A phenylalanine at the start of a strand, just after a proline, is the landmark of this site on a fimbrial biogenesis chaperone from Escherichia coli. The binder is a nanobody. All structures and effects described here are predictions, and none rests on a binding measurement.

Target: MQLAIRSRIKFFFRPAHLKLTPNDAYLKVTWHQEEGRIKAVNPTPYYITYNKIAVDQNKHLTPVEHGGMIPPFSSTVFALKGRTAPASKVSWVIVNDYGGYQQGESVLE

Starting nanobody: QVQLVESGGGLVQAEGSLRLSCLVSGDIGSYYALGWYRQAPGKQREFVARILSNGDTTYADSVRGRFTISKDNSKKTLYLQMGSLQPEDTAVYYCRLINEGDYWGQGTQVTVSS

In silico complex, binder last:
């Protein structure tokens, strides 16, 4: 028997929801600007580790003081390196499960 | 099996209030995120508010101070109290649960007339 996978063919017809994967979790983080800080909310069951985080203010990037980790189903507040006007985007670099880096952007909510 | 059923939508005048409910059925576990999203005609679905299983709440900047998210664990119900409603809040509102899965309700229409 090839593992139990084939006996689960009807299992593949589960509509209405998808199981999350570690590679998709960072796309579900929401970002919220507070005065001098940015709050990141991780609504997933996976840890997410950021190497770099910066807010984009009219093409000027203001980095956070220190990157860090957001545990599952929790939030982390990052202090910004300076005062910022309201921004529209966050640029980030995560550390993936294989020790590599992945770059992306998210809108501020 | 997990199901999310929204209710409480309707027609309301500007500056009015509504309370949305989302009945959560099934076993969702101890670690999760429950939230509200909305989609206006011709726009992408956008985040409104979220409450984590530990009670931490977060709001989109556009609704902060006007909307309040809460949950009643004994009734298995997520709420969104919406105050100071404006025509721009007109949308279909969706309940969302994320645990090891990612679940959406069918939505409830909110229409704010001027």

Numbering runs sequentially along each chain, without an antibody scheme. The landmark, target Phe73, meets the nanobody's CDR1 and CDR2 loops. CDR2 also reaches target Lys39 and Val41, while CDR3 lies along Leu18, Lys28 and Pro43. Each step mutates the best design so far, initially this one.

The first step combines Ile98Met and Glu100Ile in CDR3. Ile98 rests on target Pro43, while Glu100 only skims Leu18, Lys19, Leu20 and Pro45. Predicted binding is far weaker, and the variant has no reliable placement on the target. A flexible methionine may fit the proline less well, or an acid near Lys19 may be missed, but the pair cannot be separated.

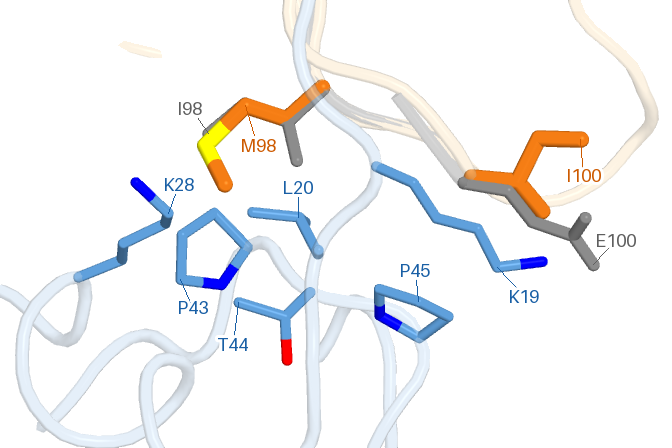
Ile98Met and Glu100Ile laid onto the earlier pose near target Lys19 and Pro43, with old side chains gray, new ones orange and target residues blue. These views use one predicted model apiece and draw its polar contacts as dashes; the text goes by what most predictions agree on, which may be fewer bonds.

Next come Asn54Gln in CDR2 and Asn99Asp in CDR3. Both asparagines brush target Phe73, and Asn99 also grazes Leu20 and Pro45. The pair is predicted to diminish binding sharply, leaving the binding mode uncertain. A charge beside these nonpolar residues could be costly, though either mutation may be responsible.

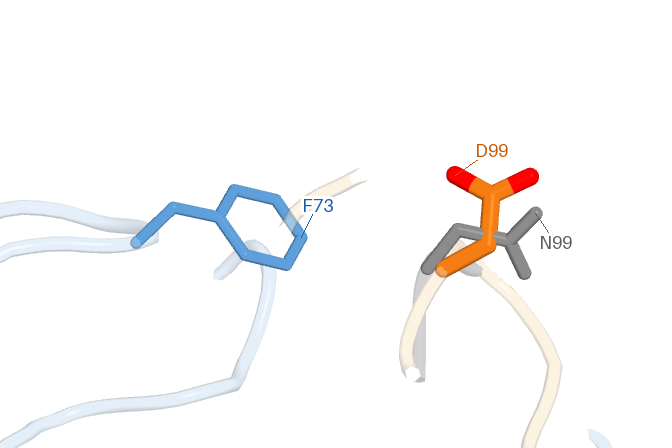
Asn99Asp laid onto the earlier pose, beside target Phe73.

Glu100Thr replaces the glutamate near target Lys19, and Tyr103Arg replaces a CDR3 residue with no consistent contact. Predicted affinity is much lower. No trustworthy complex emerges, but losing an acid and adding a base plausibly suits a lysine-bearing surface poorly.

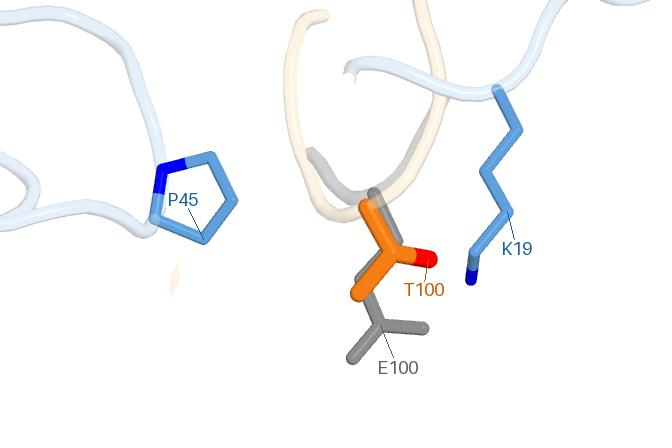
Glu100Thr with target Lys19 and Pro45.

Tyr32Val, in CDR1, is paired with Asp102Asn, in CDR3. Tyr32 hardly reaches target Phe73, whereas Asp102 forms a salt bridge with Lys28 and a backbone hydrogen bond with Leu18. Predicted binding falls steeply, with no settled pose. Asparagine cannot form that salt bridge, but the lost aromatic ring may matter as much.

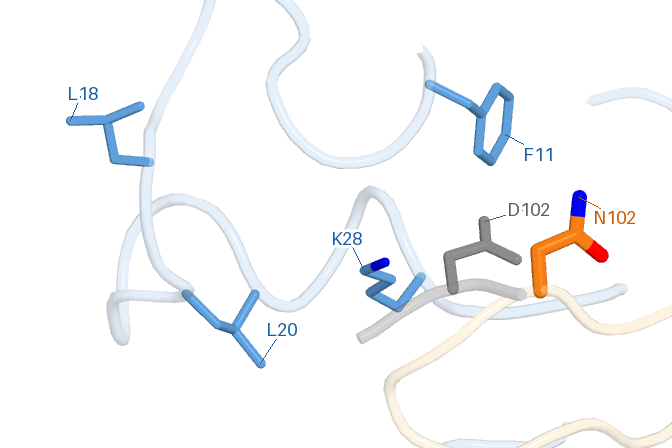
Asp102Asn with target Leu18, Leu20 and Lys28.

Asp56Tyr changes a CDR2 residue that pairs with target Lys39 and hydrogen-bonds to Ser75. On its own, it is predicted to diminish binding greatly, and the nanobody no longer docks convincingly. A bulky, neutral ring is probably a poor substitute for a carboxylate between these polar partners.

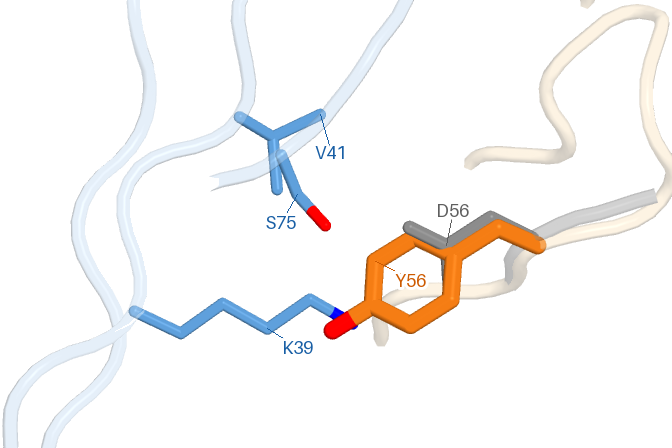
Asp56Tyr laid onto the earlier pose, with target Lys39, Val41 and Ser75.

The following step joins Ser53Phe, at a CDR2 position grazing target Phe73, to Glu100Pro, near Lys19. Predicted affinity is far lower, and the orientation is unresolved. Proline removes both the charge and a backbone hydrogen-bond donor, while phenylalanine might crowd its neighbors.

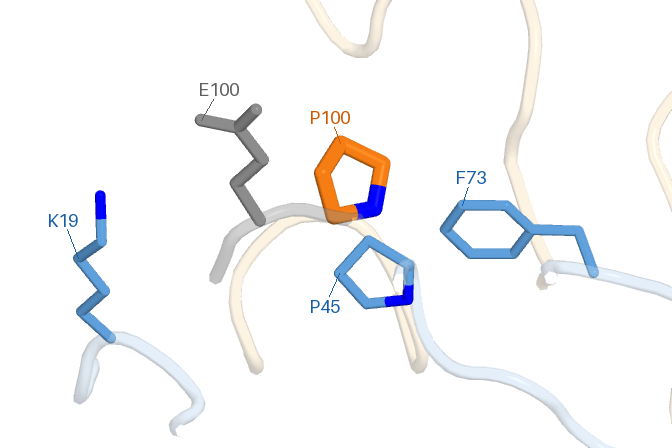
Glu100Pro laid onto the earlier pose, with target Lys19, Pro45 and Phe73.

Asn99Pro alters just the asparagine lying lightly against target Leu20, Pro45 and Phe73. Binding is predicted to be much weaker, with no credible pose. Such faint contacts do not explain the loss, so Asn99 may help to shape CDR3.

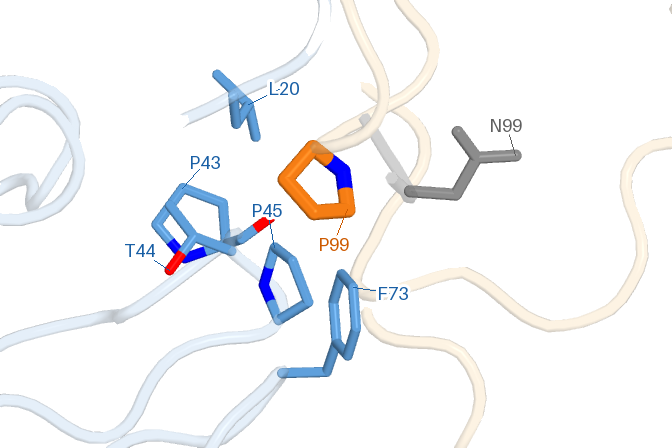
Asn99Pro laid onto the earlier pose, near target Leu20, Pro45 and Phe73.

With Tyr32Leu, the tyrosine at the edge of target Phe73 is changed alone. Predicted affinity drops a long way, and the complex becomes ill-defined. Since Tyr32 makes so little contact, its ring perhaps supports the nanobody's own loops in a way leucine cannot.

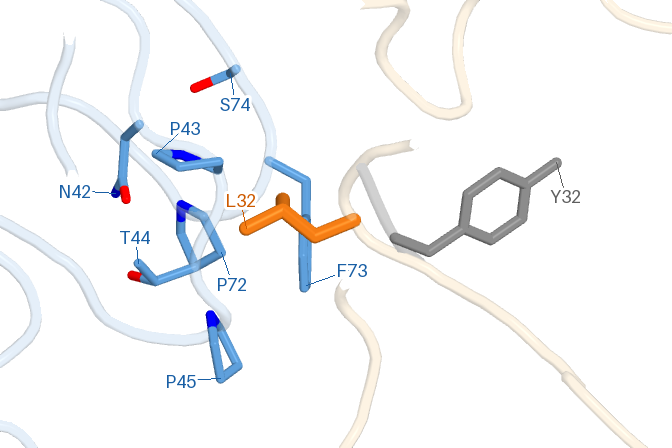
Tyr32Leu laid onto the earlier pose, near target Pro43, Pro72 and Phe73.

Tyr31Ala and Asp102Gly shorten a CDR1 side chain lying against target Phe73 and remove the one paired with Lys28. Together they are predicted to diminish binding severely. No dependable pose remains, possibly because packing and charge pairing go at once.

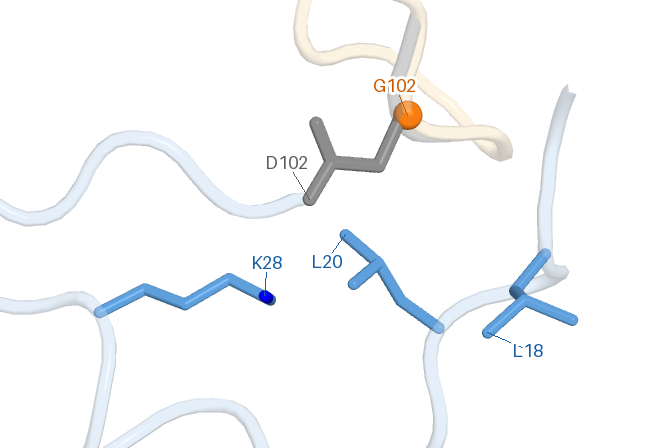
Asp102Gly laid onto the earlier pose, with target Leu18, Leu20 and Lys28.

Asn54Ile comes with Tyr103Phe, at positions with a glancing contact to target Phe73 and no persistent contact, respectively. Predicted binding is essentially unchanged. Ile54 remains marginal, and Phe103 settles against target His17 without a net benefit. Both positions seem to tolerate these nonpolar residues, but the starting design stays the best so far.

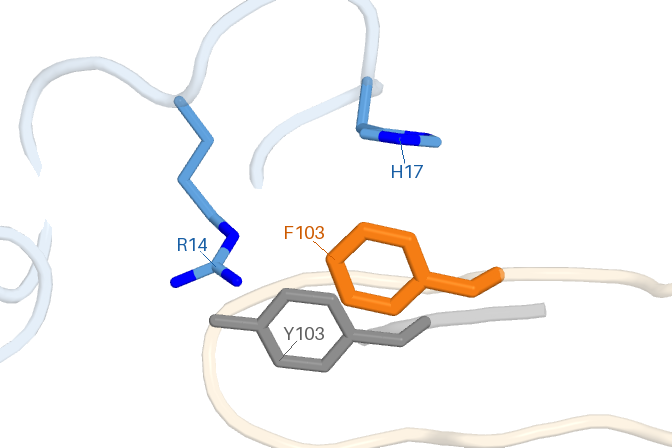
Tyr103Phe with target Arg14 and His17.

Asp56Ser replaces the partner of target Lys39 and Ser75, while Arg96Phe replaces a CDR3 arginine close to the like-charged Lys28. Predicted affinity is much lower, and the nanobody cannot be placed with confidence. Any relief of repulsion may be outweighed by the lost salt bridge, or Arg96 may have a structural role.

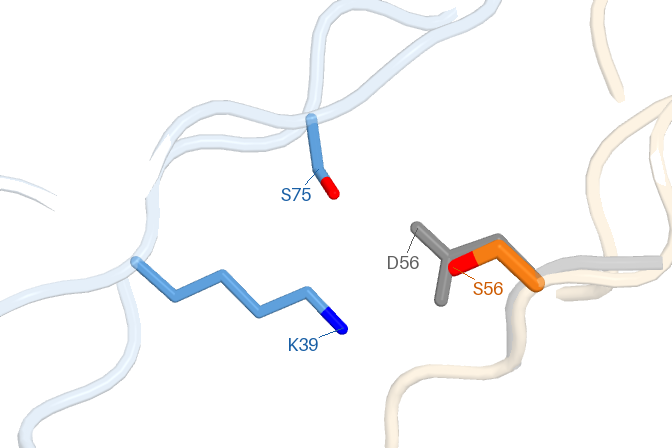
Asp56Ser laid onto the earlier pose, with target Lys39 and Ser75.

Gly101Trp puts a side chain where CDR3 only brushes target Leu18 and Leu20. The mutation is predicted to boost binding and is carried forward. Trp101 lies across target His17, Leu18 and Lys19, and the neighboring Glu100 gains a salt bridge to Lys19. The broad indole probably covers strand surface that glycine left bare, and may steady the loop.

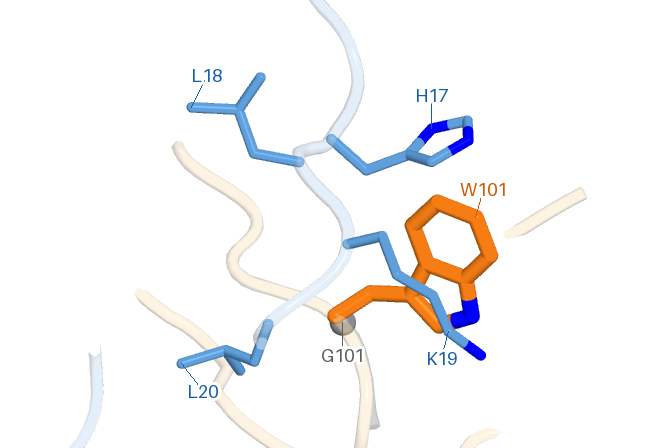
Gly101Trp with target His17, Leu18, Lys19 and Leu20.

On this background, Asp102Leu changes the residue that bridges to target Lys28, bonds to the Leu18 backbone and now touches Leu20. Predicted binding is weaker, so aspartate stays. Leu102 keeps the backbone bond and leans on Lys28, while binder Arg96 no longer sits near that lysine and binder Arg50 adds packing on target Thr30. These adjustments apparently fail to repay the lost salt bridge.

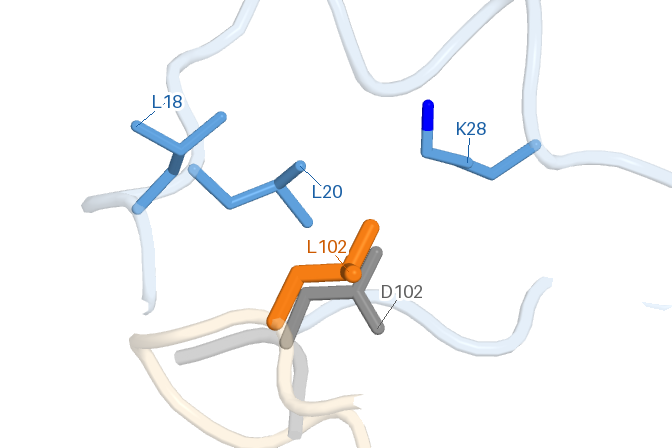
Asp102Leu with target Leu18, Leu20 and Lys28.

Tyr31Arg is tried alongside Thr57Lys in CDR2. Tyr31 sits against target Phe73, and Thr57 by now scarcely meets Lys39. Predicted affinity is higher, and both mutations join the best design so far. Arg31 keeps the Phe73 contact, Lys57 stays peripheral, and binder Arg50 picks up packing on target Thr30. Arginine can stack favorably on an aromatic ring, but neither mutation can be credited alone.

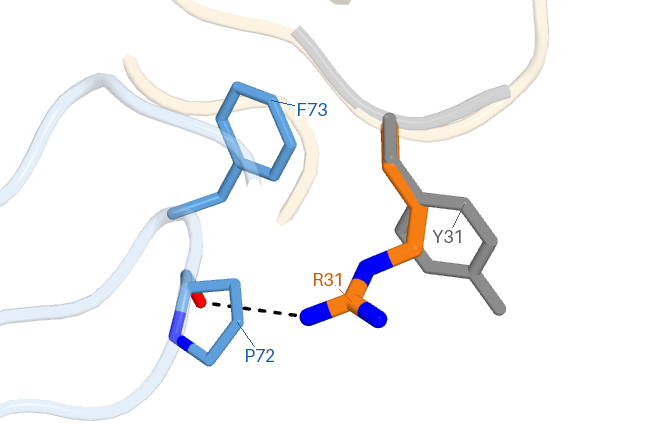
Tyr31Arg with target Pro72 and Phe73.

Arg31Ser and Trp101Leu then shrink the residues covering target Phe73 and the His17 to Lys19 stretch. They are predicted to diminish binding and are not kept. Ser31 still touches Phe73, but Leu101 reaches only Lys19, and binder Ile98 loses a contact with target Leu20. Reduced coverage of the strand is a likely cause, though the serine may contribute.

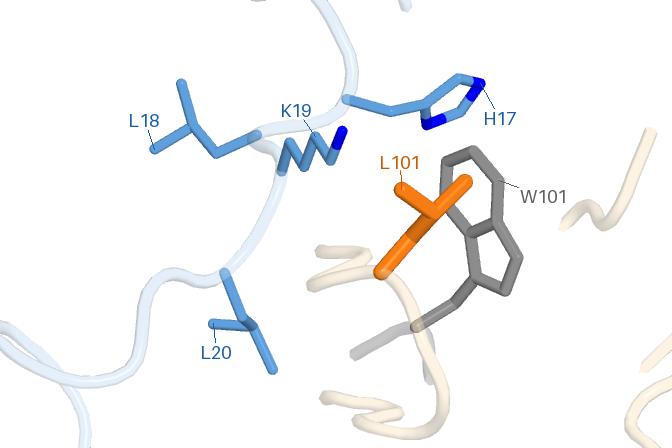
Trp101Leu with target His17, Leu18, Lys19 and Leu20.

Asn99Met and Asp102Met replace the asparagine skirting target Leu20, Pro45 and Phe73 and the aspartate paired with Lys28. Predicted binding is far weaker, without a well-defined complex. Leucine at 102 preserved the pose, so the missing salt bridge is probably not the whole story, and losing Asn99 may add to the damage.

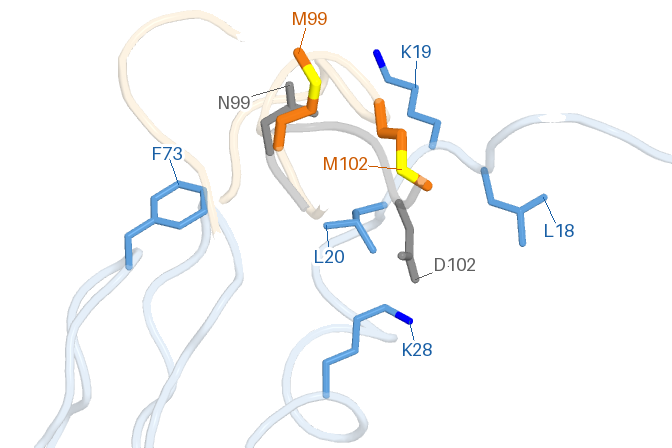
Asn99Met and Asp102Met laid onto the earlier pose, near target Leu20, Lys28 and Phe73.

Tyr32Trp is combined with Asp56Glu. Tyr32 grazes target Phe73, and Asp56, in the best design so far, has lost its hold on Lys39 and only skims Ser75. Predicted binding is stronger, and both are kept. Glu56 restores the Lys39 salt bridge and the Ser75 hydrogen bond, Trp32 still hardly touches Phe73, and framework Asp61 gains packing on target Glu109. The longer acid plausibly reaches its partners more easily, although the tryptophan's share is unknown.

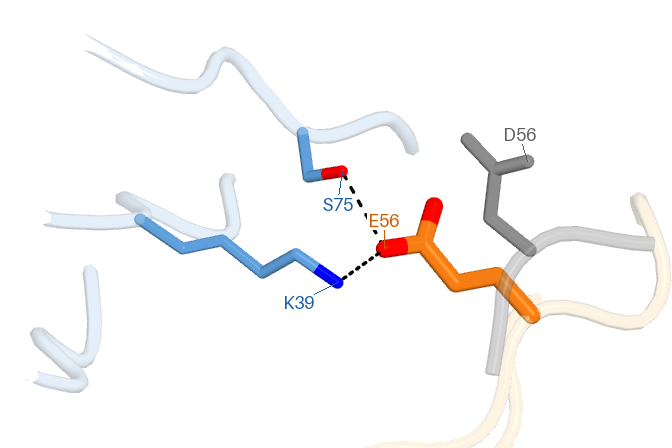
Asp56Glu with target Lys39 and Ser75.

This is the best design overall, carrying Tyr31Arg, Tyr32Trp, Asp56Glu, Thr57Lys and Gly101Trp. Its predicted affinity is far higher than at the start, and its interface is modelled with confidence.

Final nanobody: QVQLVESGGGLVQAEGSLRLSCLVSGDIGSRWALGWYRQAPGKQREFVARILSNGEKTYADSVRGRFTISKDNSKKTLYLQMGSLQPEDTAVYYCRLINEWDYWGQGTQVTVSS

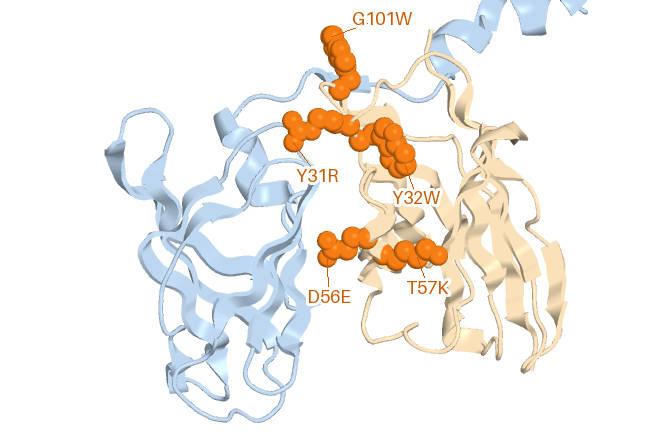
The whole final complex, with the target pale blue, the binder pale orange and side chains that differ from the start as orange spheres.

The predictions favor a binder that answers the target's lysines with acids: Glu56 for Lys39, Glu100 for Lys19 and Asp102 for Lys28. They favor a large aromatic at 101 over target His17 to Lys19, with CDR3 backbone hydrogen bonds to Leu18 and Leu20. Target Phe73 is covered by binder Leu52 and Arg31, which also bonds to the Pro72 backbone. Around these, binder Ala33, Arg50 and Ile98 rest on Pro43, while Phe47 and Thr58 cover His32.

They argue against neutral replacements for the acids, although only positions 56 and 102 were tested singly. They also disfavor an aliphatic residue in place of the aromatic at 32, and changes to Asn99, especially proline. Those two positions make little contact with the target, yet appear to matter for holding the modelled interface together.